# Side-chain substitutions in a minibinder against an Alistipes DUF4840 protein

The binder covers a patch of β-strands and adjoining loops on the DUF4840 domain-containing protein from Alistipes. Leucine, valine and isoleucine give this surface a hydrophobic middle, with acidic and basic residues on either side.

Target sequence: MRKSILFLWILLLLGTGGCWGQDDYLNENSPYYKALQAYVNRCFVKPAGEILTEAPVRIASELPVTIDEVTFIDMQRPDLKKKVNKLKQEGHKDYAQAISLSPVKTFGDTLSVHVDQITLSFRGKRLFTGTGSALIVDFLYDREKKTYVIIDIRWQGI

The starting design is a helical minibinder of 92 residues: SLFEEFMKAYEQFREGKISFEEFKEKVFELMKKGGNESKEGRKEIAKALRKLVKNLDPESKRIAEEILDRIEHNPEGNVFFRVLVLLNFLGQ

Folding the sequences together gives this model.
């Protein structure tokens, strides 16, 4: 019984440690985190509450993340219709605002992260998406600080 | 013109009449007012701002020069937003 109790304590300590390295995709130094933060700060009306987020699997597995009072939540969810309808009601709109976070593109030391604005609505069982403008954040890698630095932020589309 | 307002704020900053943070605030107000500048305006803005980066360490200078290249040569979007990107980088 003493070995079982010790094992339980070891499991509890390991469980609180989390997954090392997996949290690095959305830590505050990552280009993905910085791009989401830029999105929150560049919106004409600063968003509040929850935003449905389409993202690559590795990034989506680190959601939800809260940045400046905005919580980015995974769009790949079994209750998507219920969540879309709730967000529509809370926003007093015919759609829920969402984003699509595109994969990081690398061109030498430069990479870009795209934050596409999209709209979500359901008509019956069918999901309908609308497209809007995109925020594009360009980074350059700082070799001494070993982090990506924003070098440009652009709007594209509409 | 927004270019003339920028140059006035820049010179006030260079003369020590306003702080770096006050200069950033003035550029932010310009960003809210304006779209892009002419090619000549962007060139002169970049030329003025290069004086702020000349004594940086080599890696910081490399990064600042890339931002300056975007300020000068990207005609799309808001040039004063790109100036803020540079100033935020310089302010760490």
């Amino acid at each position: 019984m003493r070995k079982s109790i010790l094992f339980l304590w070891i499991l509890l300590l390991l469980g609180t440690g989390g997954c090392w390295g997996q949290d690095d995709y959305l830590n505050e130094n990552s280009p993905y985190y910085k791009a989401l933060q830029a999105y929150v700060n560049r919106c004409f009306v600063k968003p509040a509450g929850e935003i449905l987020t389409e993202a690559p699997v590795r990034i989506a597995s680190e959601l939800p993340v809260t940045i400046d009072e905005v919580t980015f939540i995974d769009m790949q969810r079994p209750d998507l219709k219920k969540k879309v309808n709730k967000l529509k009601q809370e926003g007093h709109k015919d759609y829920a605002q969402a984003i699509s976070l595109s994969p990081v593109k690398t061109f030498g030391d430069t990479l870009s992260v795209h934050v596409d604005q999209i709209t979500l609505s359901f008509r019956g069982k069918r999901l309908f998406t609308g497209t809007g403008s995109a925020l594009i954040v360009d980074f350059l890698y700082d070799r001494e600080k070993k982090t990506y630095v924003i070098i440009d932020i652009r709007w594209q589309g509409i | 013109s927004l270019f003339e307002e920028f140059m006035k704020a820049y010179e006030q900053f260079r003369e020590g009449k306003i702080s770096f943070e006050e200069f950033k605030e003035k550029v932010f107000e310009l960003m809210k007012k304006g779209g892009n500048e002419s090619k000549e305006g962007r060139k002169e803005i970049a030329k003025a701002l290069r004086k702020l980066v000349k004594n940086l360490d080599p890696e910081s200078k490399r990064i600042a020069e890339e931002i300056l290249d975007r300020i000068e040569h990207n005609p799309e979007g808001n040039v004063f937003f790109r100036v803020l990107v540079l100033l935020n980088f310089l302010g760490q």

Target Leu140, Val149, Ile150 and Ile151 form the middle, flanked by Asp138, Asp152 and Arg154 on one side and Asp142 through Lys145 on the other. Residues numbered above 100 belong to the target, and the rest to the binder unless stated. All structures and changes in binding here come from computation, not measurement. Each variant is built on the current lead, the best design so far, and compared with it.

1. Glu59Lys ranks far lower than the starting design. On helix 4, Glu59 hydrogen-bonds to the backbone of target Arg143 and rests against Arg143 and Glu144. Lysine cannot accept that bond and may repel Arg143, but the variant has no reliable modelled pose in which to check this.

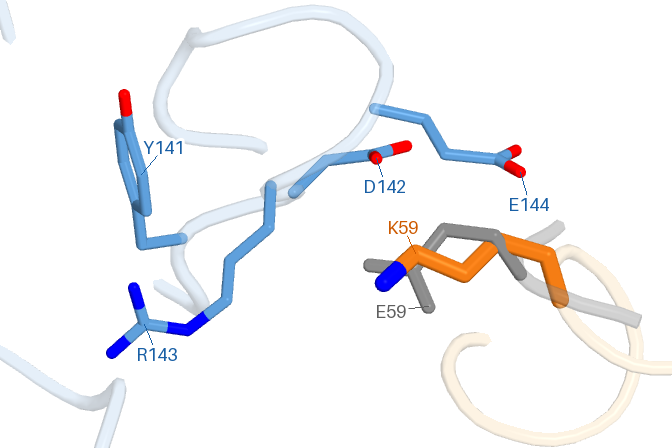
Glu59Lys beside target Tyr141 through Glu144, with the old side chain gray, the new one orange and target residues blue. The close-ups each come from a single predicted structure, whose polar contacts are dashed; the discussion ignores those that don't recur across predictions.

2. With Glu59Asp, Ile67Trp and Phe81Gln, computed binding goes down sharply. In the current lead, Ile67 touches target Ile151, and Phe81 on helix 5 lies against target Arg42 and Ile153. Tryptophan may crowd the first site and glutamine may be too polar for the second, but the pose is uncertain and the three effects cannot be separated.

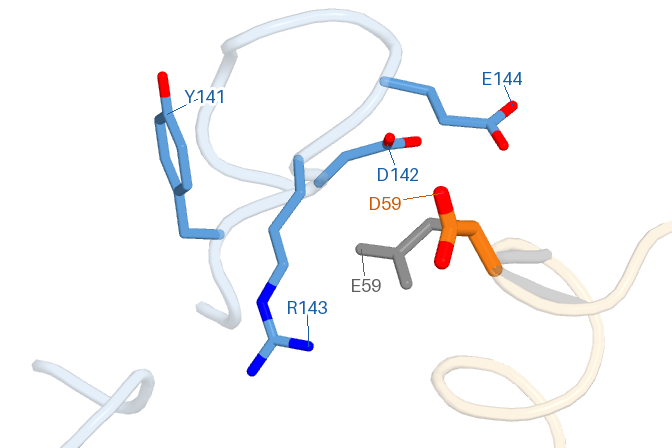
Glu59Asp near target Asp142, Arg143 and Glu144, overlaid on the earlier design's pose.

3. Glu59Asp alone is predicted to bind worse. Aspartate hydrogen-bonds to the backbone of both target Arg143 and Glu144, but no longer packs against Glu144. The charge is unchanged, so glutamate's extra methylene probably provides a better fit to this loop.

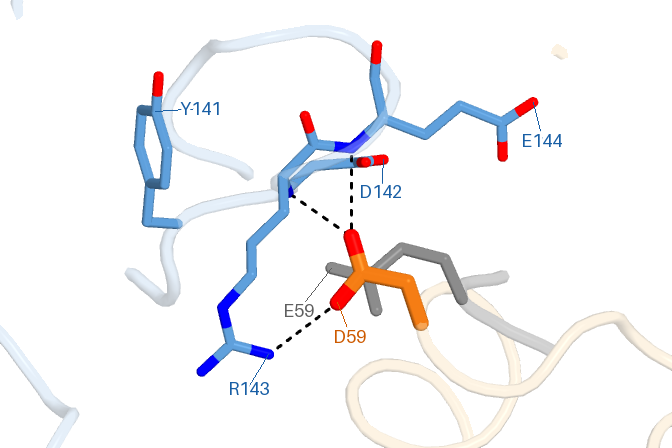
Glu59Asp with target Tyr141 through Glu144.

4. Ala48Ile, Glu59Asp and Arg62Lys make the modelled interaction much weaker. Ala48 on helix 3 has no lasting target contact, whereas Arg62 on helix 4 pairs with target Asp109, leans on Leu140 and hydrogen-bonds to the Tyr141 backbone. Lysine may fail to span those partners, compounding the cost of Asp59, though no dependable pose emerges.

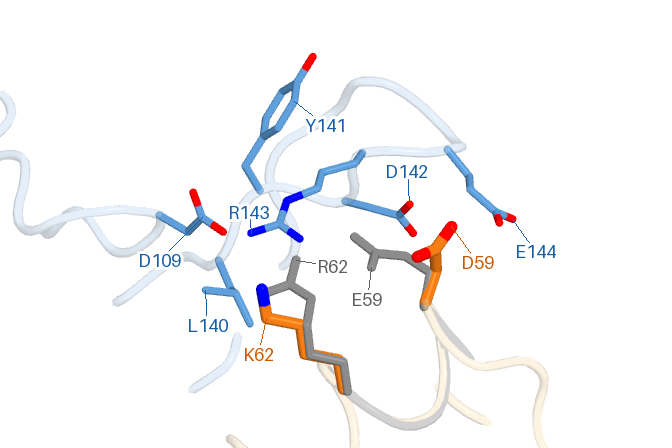
Glu59Asp and Arg62Lys near target Asp109, Tyr141 and Arg143, overlaid on the earlier design's pose.

5. The combination of Arg62Val, Arg82Lys and Val85Ser ranks lower. Val62 loses the arginine's contacts. On helix 5, Lys82 keeps the salt bridge to target Asp152, while the small, polar Ser85 touches Ile150 but no longer Ile151. The binder shifts, Glu59 loses its hold on the target loop, and a new salt bridge from Glu76 to target Arg154 apparently fails to compensate.

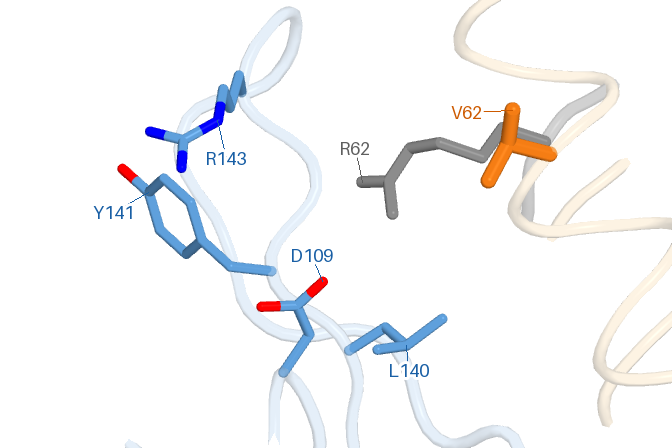
Arg62Val with target Asp109, Leu140, Tyr141 and Arg143.

6. A variant carrying Asn55Asp, Glu59Asp and Arg62Lys is much less likely to bind, by the model. Asn55 sits in a loop without steady target contact, and the new complex cannot be placed reliably. The pair of substitutions shared with variant 4 is the likely cause, although it is never tested by itself.

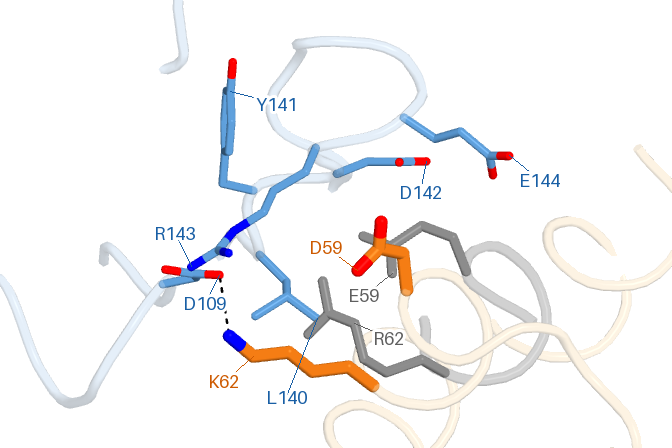
Glu59Asp and Arg62Lys with target Asp109 and Leu140 through Glu144.

7. Phe89Tyr is predicted to bind better. This helix 5 ring still rests on target Val149, and its added hydroxyl hydrogen-bonds to Asp142. Binder Ile63 also gains contact with Val149. Tyrosine seems suited to this boundary between hydrophobic and charged surface, and the variant becomes the current lead.

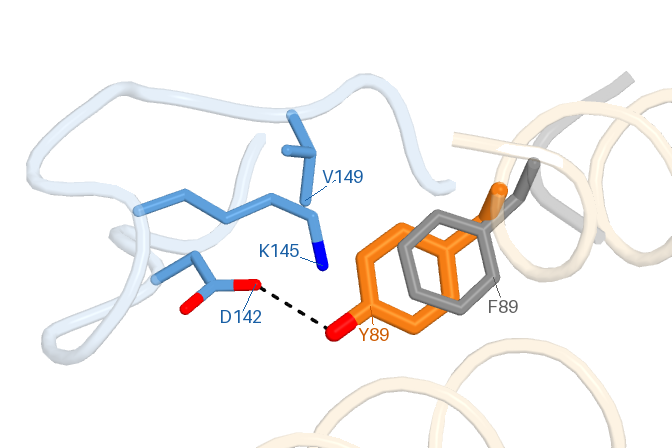
Phe89Tyr with target Asp142, Lys145 and Val149.

8. Arg82Ser leaves computed binding about the same. Arginine packs against target Asp152 and forms a salt bridge with it, while serine only grazes it. That bridge appears dispensable, perhaps because binder Arg70 also pairs with Asp152. The current lead keeps Arg82.

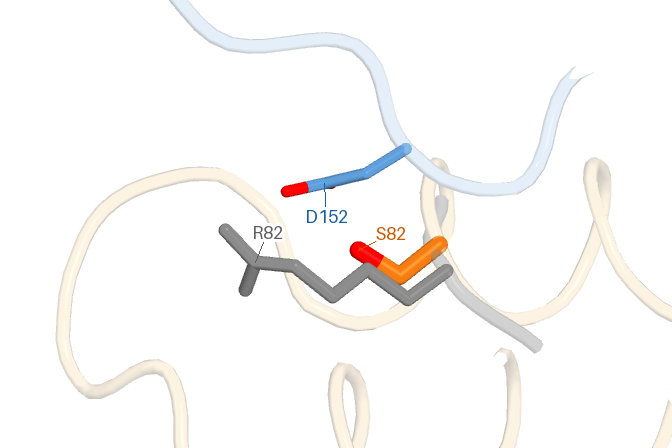
Arg82Ser with target Asp152.

9. Ile63Val, Arg70Glu and Tyr89His together rank far lower. In the current lead, Ile63 covers target Leu140, Asp142 and Val149, and Arg70, further along helix 4, bridges Asp138 and Asp152. Glutamate would be expected to repel both aspartates. Without a trustworthy pose, however, reduced packing at 63 or loss of the Tyr89 hydroxyl could also contribute.

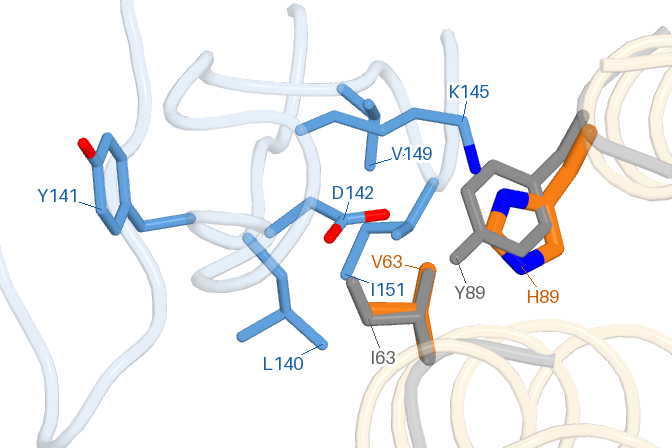
Ile63Val and Tyr89His near target Leu140, Asp142 and Val149, overlaid on the earlier design's pose.

10. Arg70Asn by itself sends computed binding steeply down. The model finds no convincing placement for the binder. Asparagine is short and neutral, so the likely explanation is loss of the salt bridges to target Asp138 and Asp152.

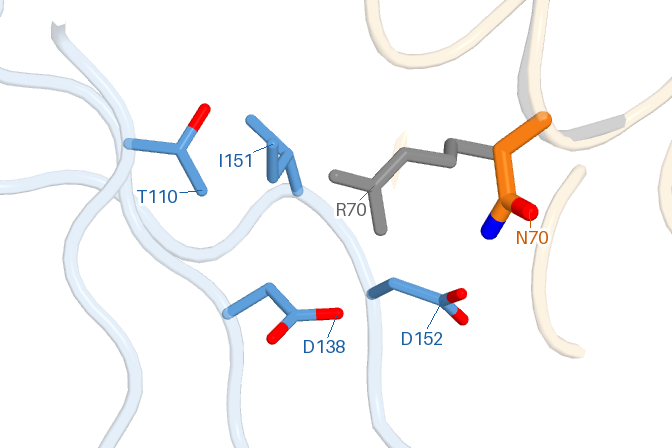
Arg70Asn near target Asp138, Ile151 and Asp152, overlaid on the earlier design's pose.

11. With Ser60Lys, Glu66Val and Asn74Arg, the modelled interaction gets stronger. Position 60 stays clear of the target, and Val66 touches target Leu140 as glutamate did. In the binder loop, Asn74 only brushes Asp152 and Arg154, whereas Arg74 forms salt bridges with Asp138 and Asp152. These plausibly outweigh repulsion from nearby Arg154, though the substitution is not isolated. All three pass into the current lead.

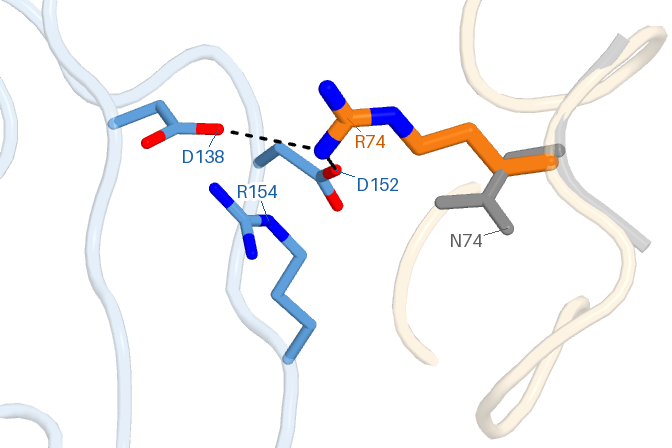
Asn74Arg with target Asp138, Asp152 and Arg154.

12. Val53Ile, Arg62Lys and Arg74Asn give a variant predicted to bind far worse. Position 53 has no steady target contact either way. Lys62 loses the bond to the target Tyr141 backbone, Asn74 trades its salt bridges for a hydrogen bond to Asp152, and Glu59 loses the salt bridge it makes with Arg143 in the current lead. Loosening both flanks at once may explain the size of the drop.

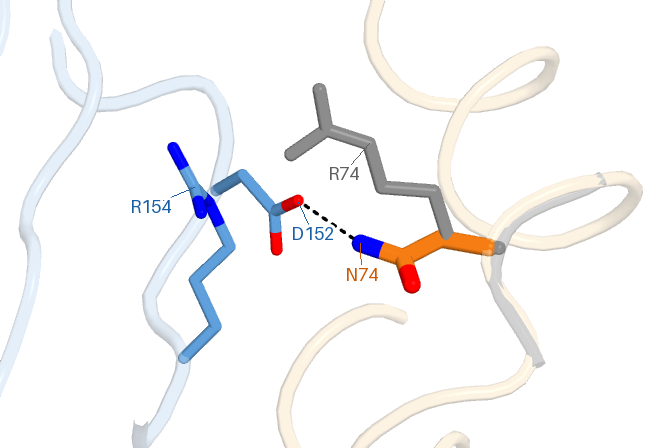
Arg74Asn near target Asp152 and Arg154, with the old binder overlaid on the new pose.

13. Glu59Asp, now made in the updated lead, again ranks lower. Aspartate scarcely reaches target Arg143 and Glu144, giving up the backbone hydrogen bond and the salt bridge, although Tyr89 gains packing against Asp142. As in variant 3, side-chain length appears to matter.

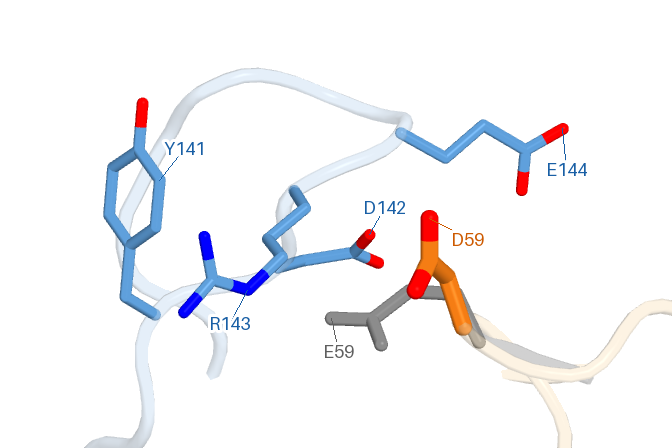
Glu59Asp beside target Tyr141, Asp142, Arg143 and Glu144.

14. After Ile67Phe, Arg70Asn and Arg82Glu, binding is much less likely, by the model. The binder moves and all three positions lose steady contact with the target. Arg74 also parts from target Asp138, and Val85 from Ile151. Variant 10 suggests that Asn70 could suffice for this, so little can be concluded about the other two.

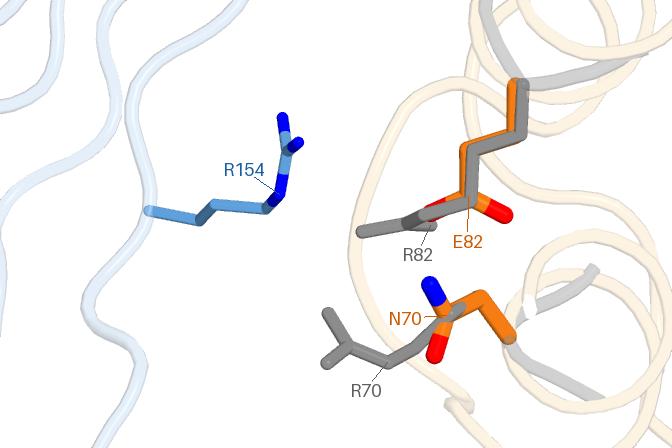
Arg70Asn and Arg82Glu with target Arg154, the old binder overlaid on the new pose.

15. Gly41Arg, Val53Ile and Gln92Ile bring computed binding down. Binder positions 41 and 53, on helix 3, have no stable target contact before or after. The terminal Gln92 rests against target Lys145, and isoleucine does not. That small loss may contribute, but the contacts do not fully explain the result.

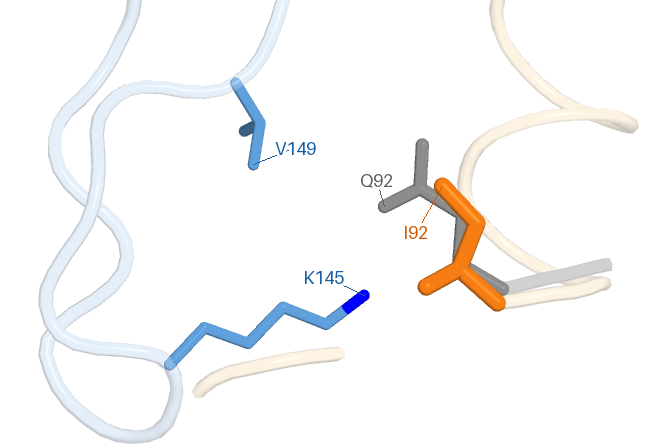
Gln92Ile with target Lys145 and Val149.

16. Arg62Lys, Ile63His and Arg70Phe weaken the modelled interaction greatly. Lys62 pairs with target Asp109 but lacks the Tyr141 backbone bond, and His63 loses Val149. Phe70 lies across Asp138, Ile151 and Asp152 with no charge to offer the aspartates. The binder also shifts, breaking Glu59's backbone hydrogen bond, and the new packing seems a poor replacement for these polar contacts.

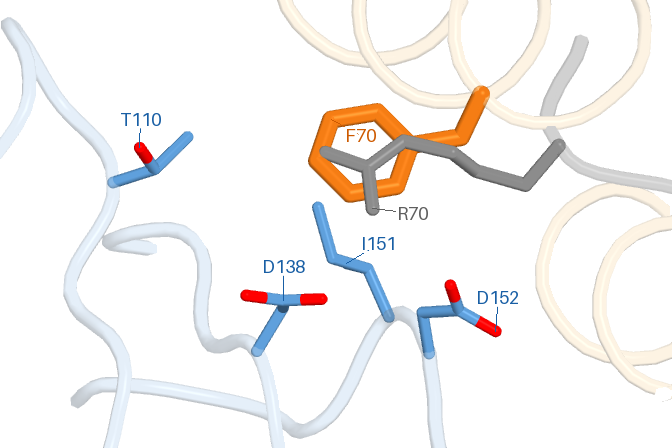
Arg70Phe with target Thr110, Asp138, Ile151 and Asp152.

17. Phe81Met ranks higher and is kept. Methionine touches target Arg42 and Ile153 just as phenylalanine does, while binder Val85 gains contact with Asp152. A flexible side chain may let helix 5 settle more closely, though such similar contacts leave the reason uncertain.

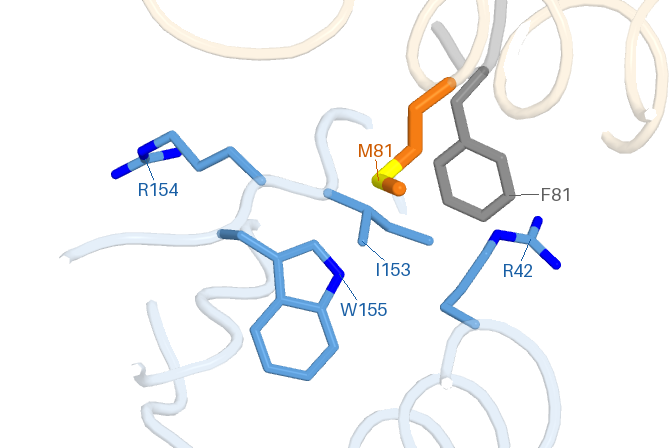
Phe81Met with target Arg42, Ile153, Arg154 and Trp155.

Variant 17 is the best design overall and is predicted to bind far better than the start, with a confidently modelled interface. It carries Ser60Lys, Glu66Val, Asn74Arg, Phe81Met and Phe89Tyr.

Final sequence: SLFEEFMKAYEQFREGKISFEEFKEKVFELMKKGGNESKEGRKEIAKALRKLVKNLDPEKKRIAEVILDRIEHRPEGNVFMRVLVLLNYLGQ

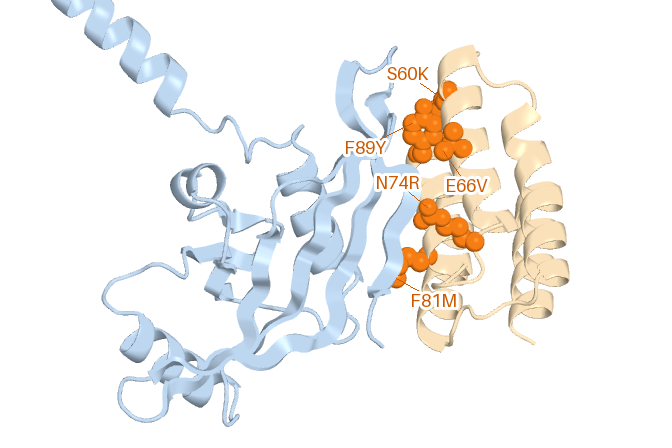
The final complex, with the target pale blue, the binder pale orange and side chains that differ from the start as orange spheres.

The predictions favor a binder that covers the hydrophobic middle and holds both charged flanks. Target Asp138 and Asp152 call for long, positive side chains: arginine at 70, and probably at 74, while the charge at 82 matters little. On the other flank, the model prefers glutamate at 59 for the Arg143 backbone and tyrosine at 89 for Asp142 and Val149. Arginine at 62 also appears favored, though it is only ever changed alongside other residues. Between the flanks, Ile63, Val66, Ile67 and Val85 supply aliphatic packing, with methionine preferred to phenylalanine at 81.

The predictions argue against shortening Glu59 or reversing its charge, and against removing the positive charge at 70. With less certainty, they also disfavor lysine at 62 and bulky or polar replacements at 63, 67 and 85.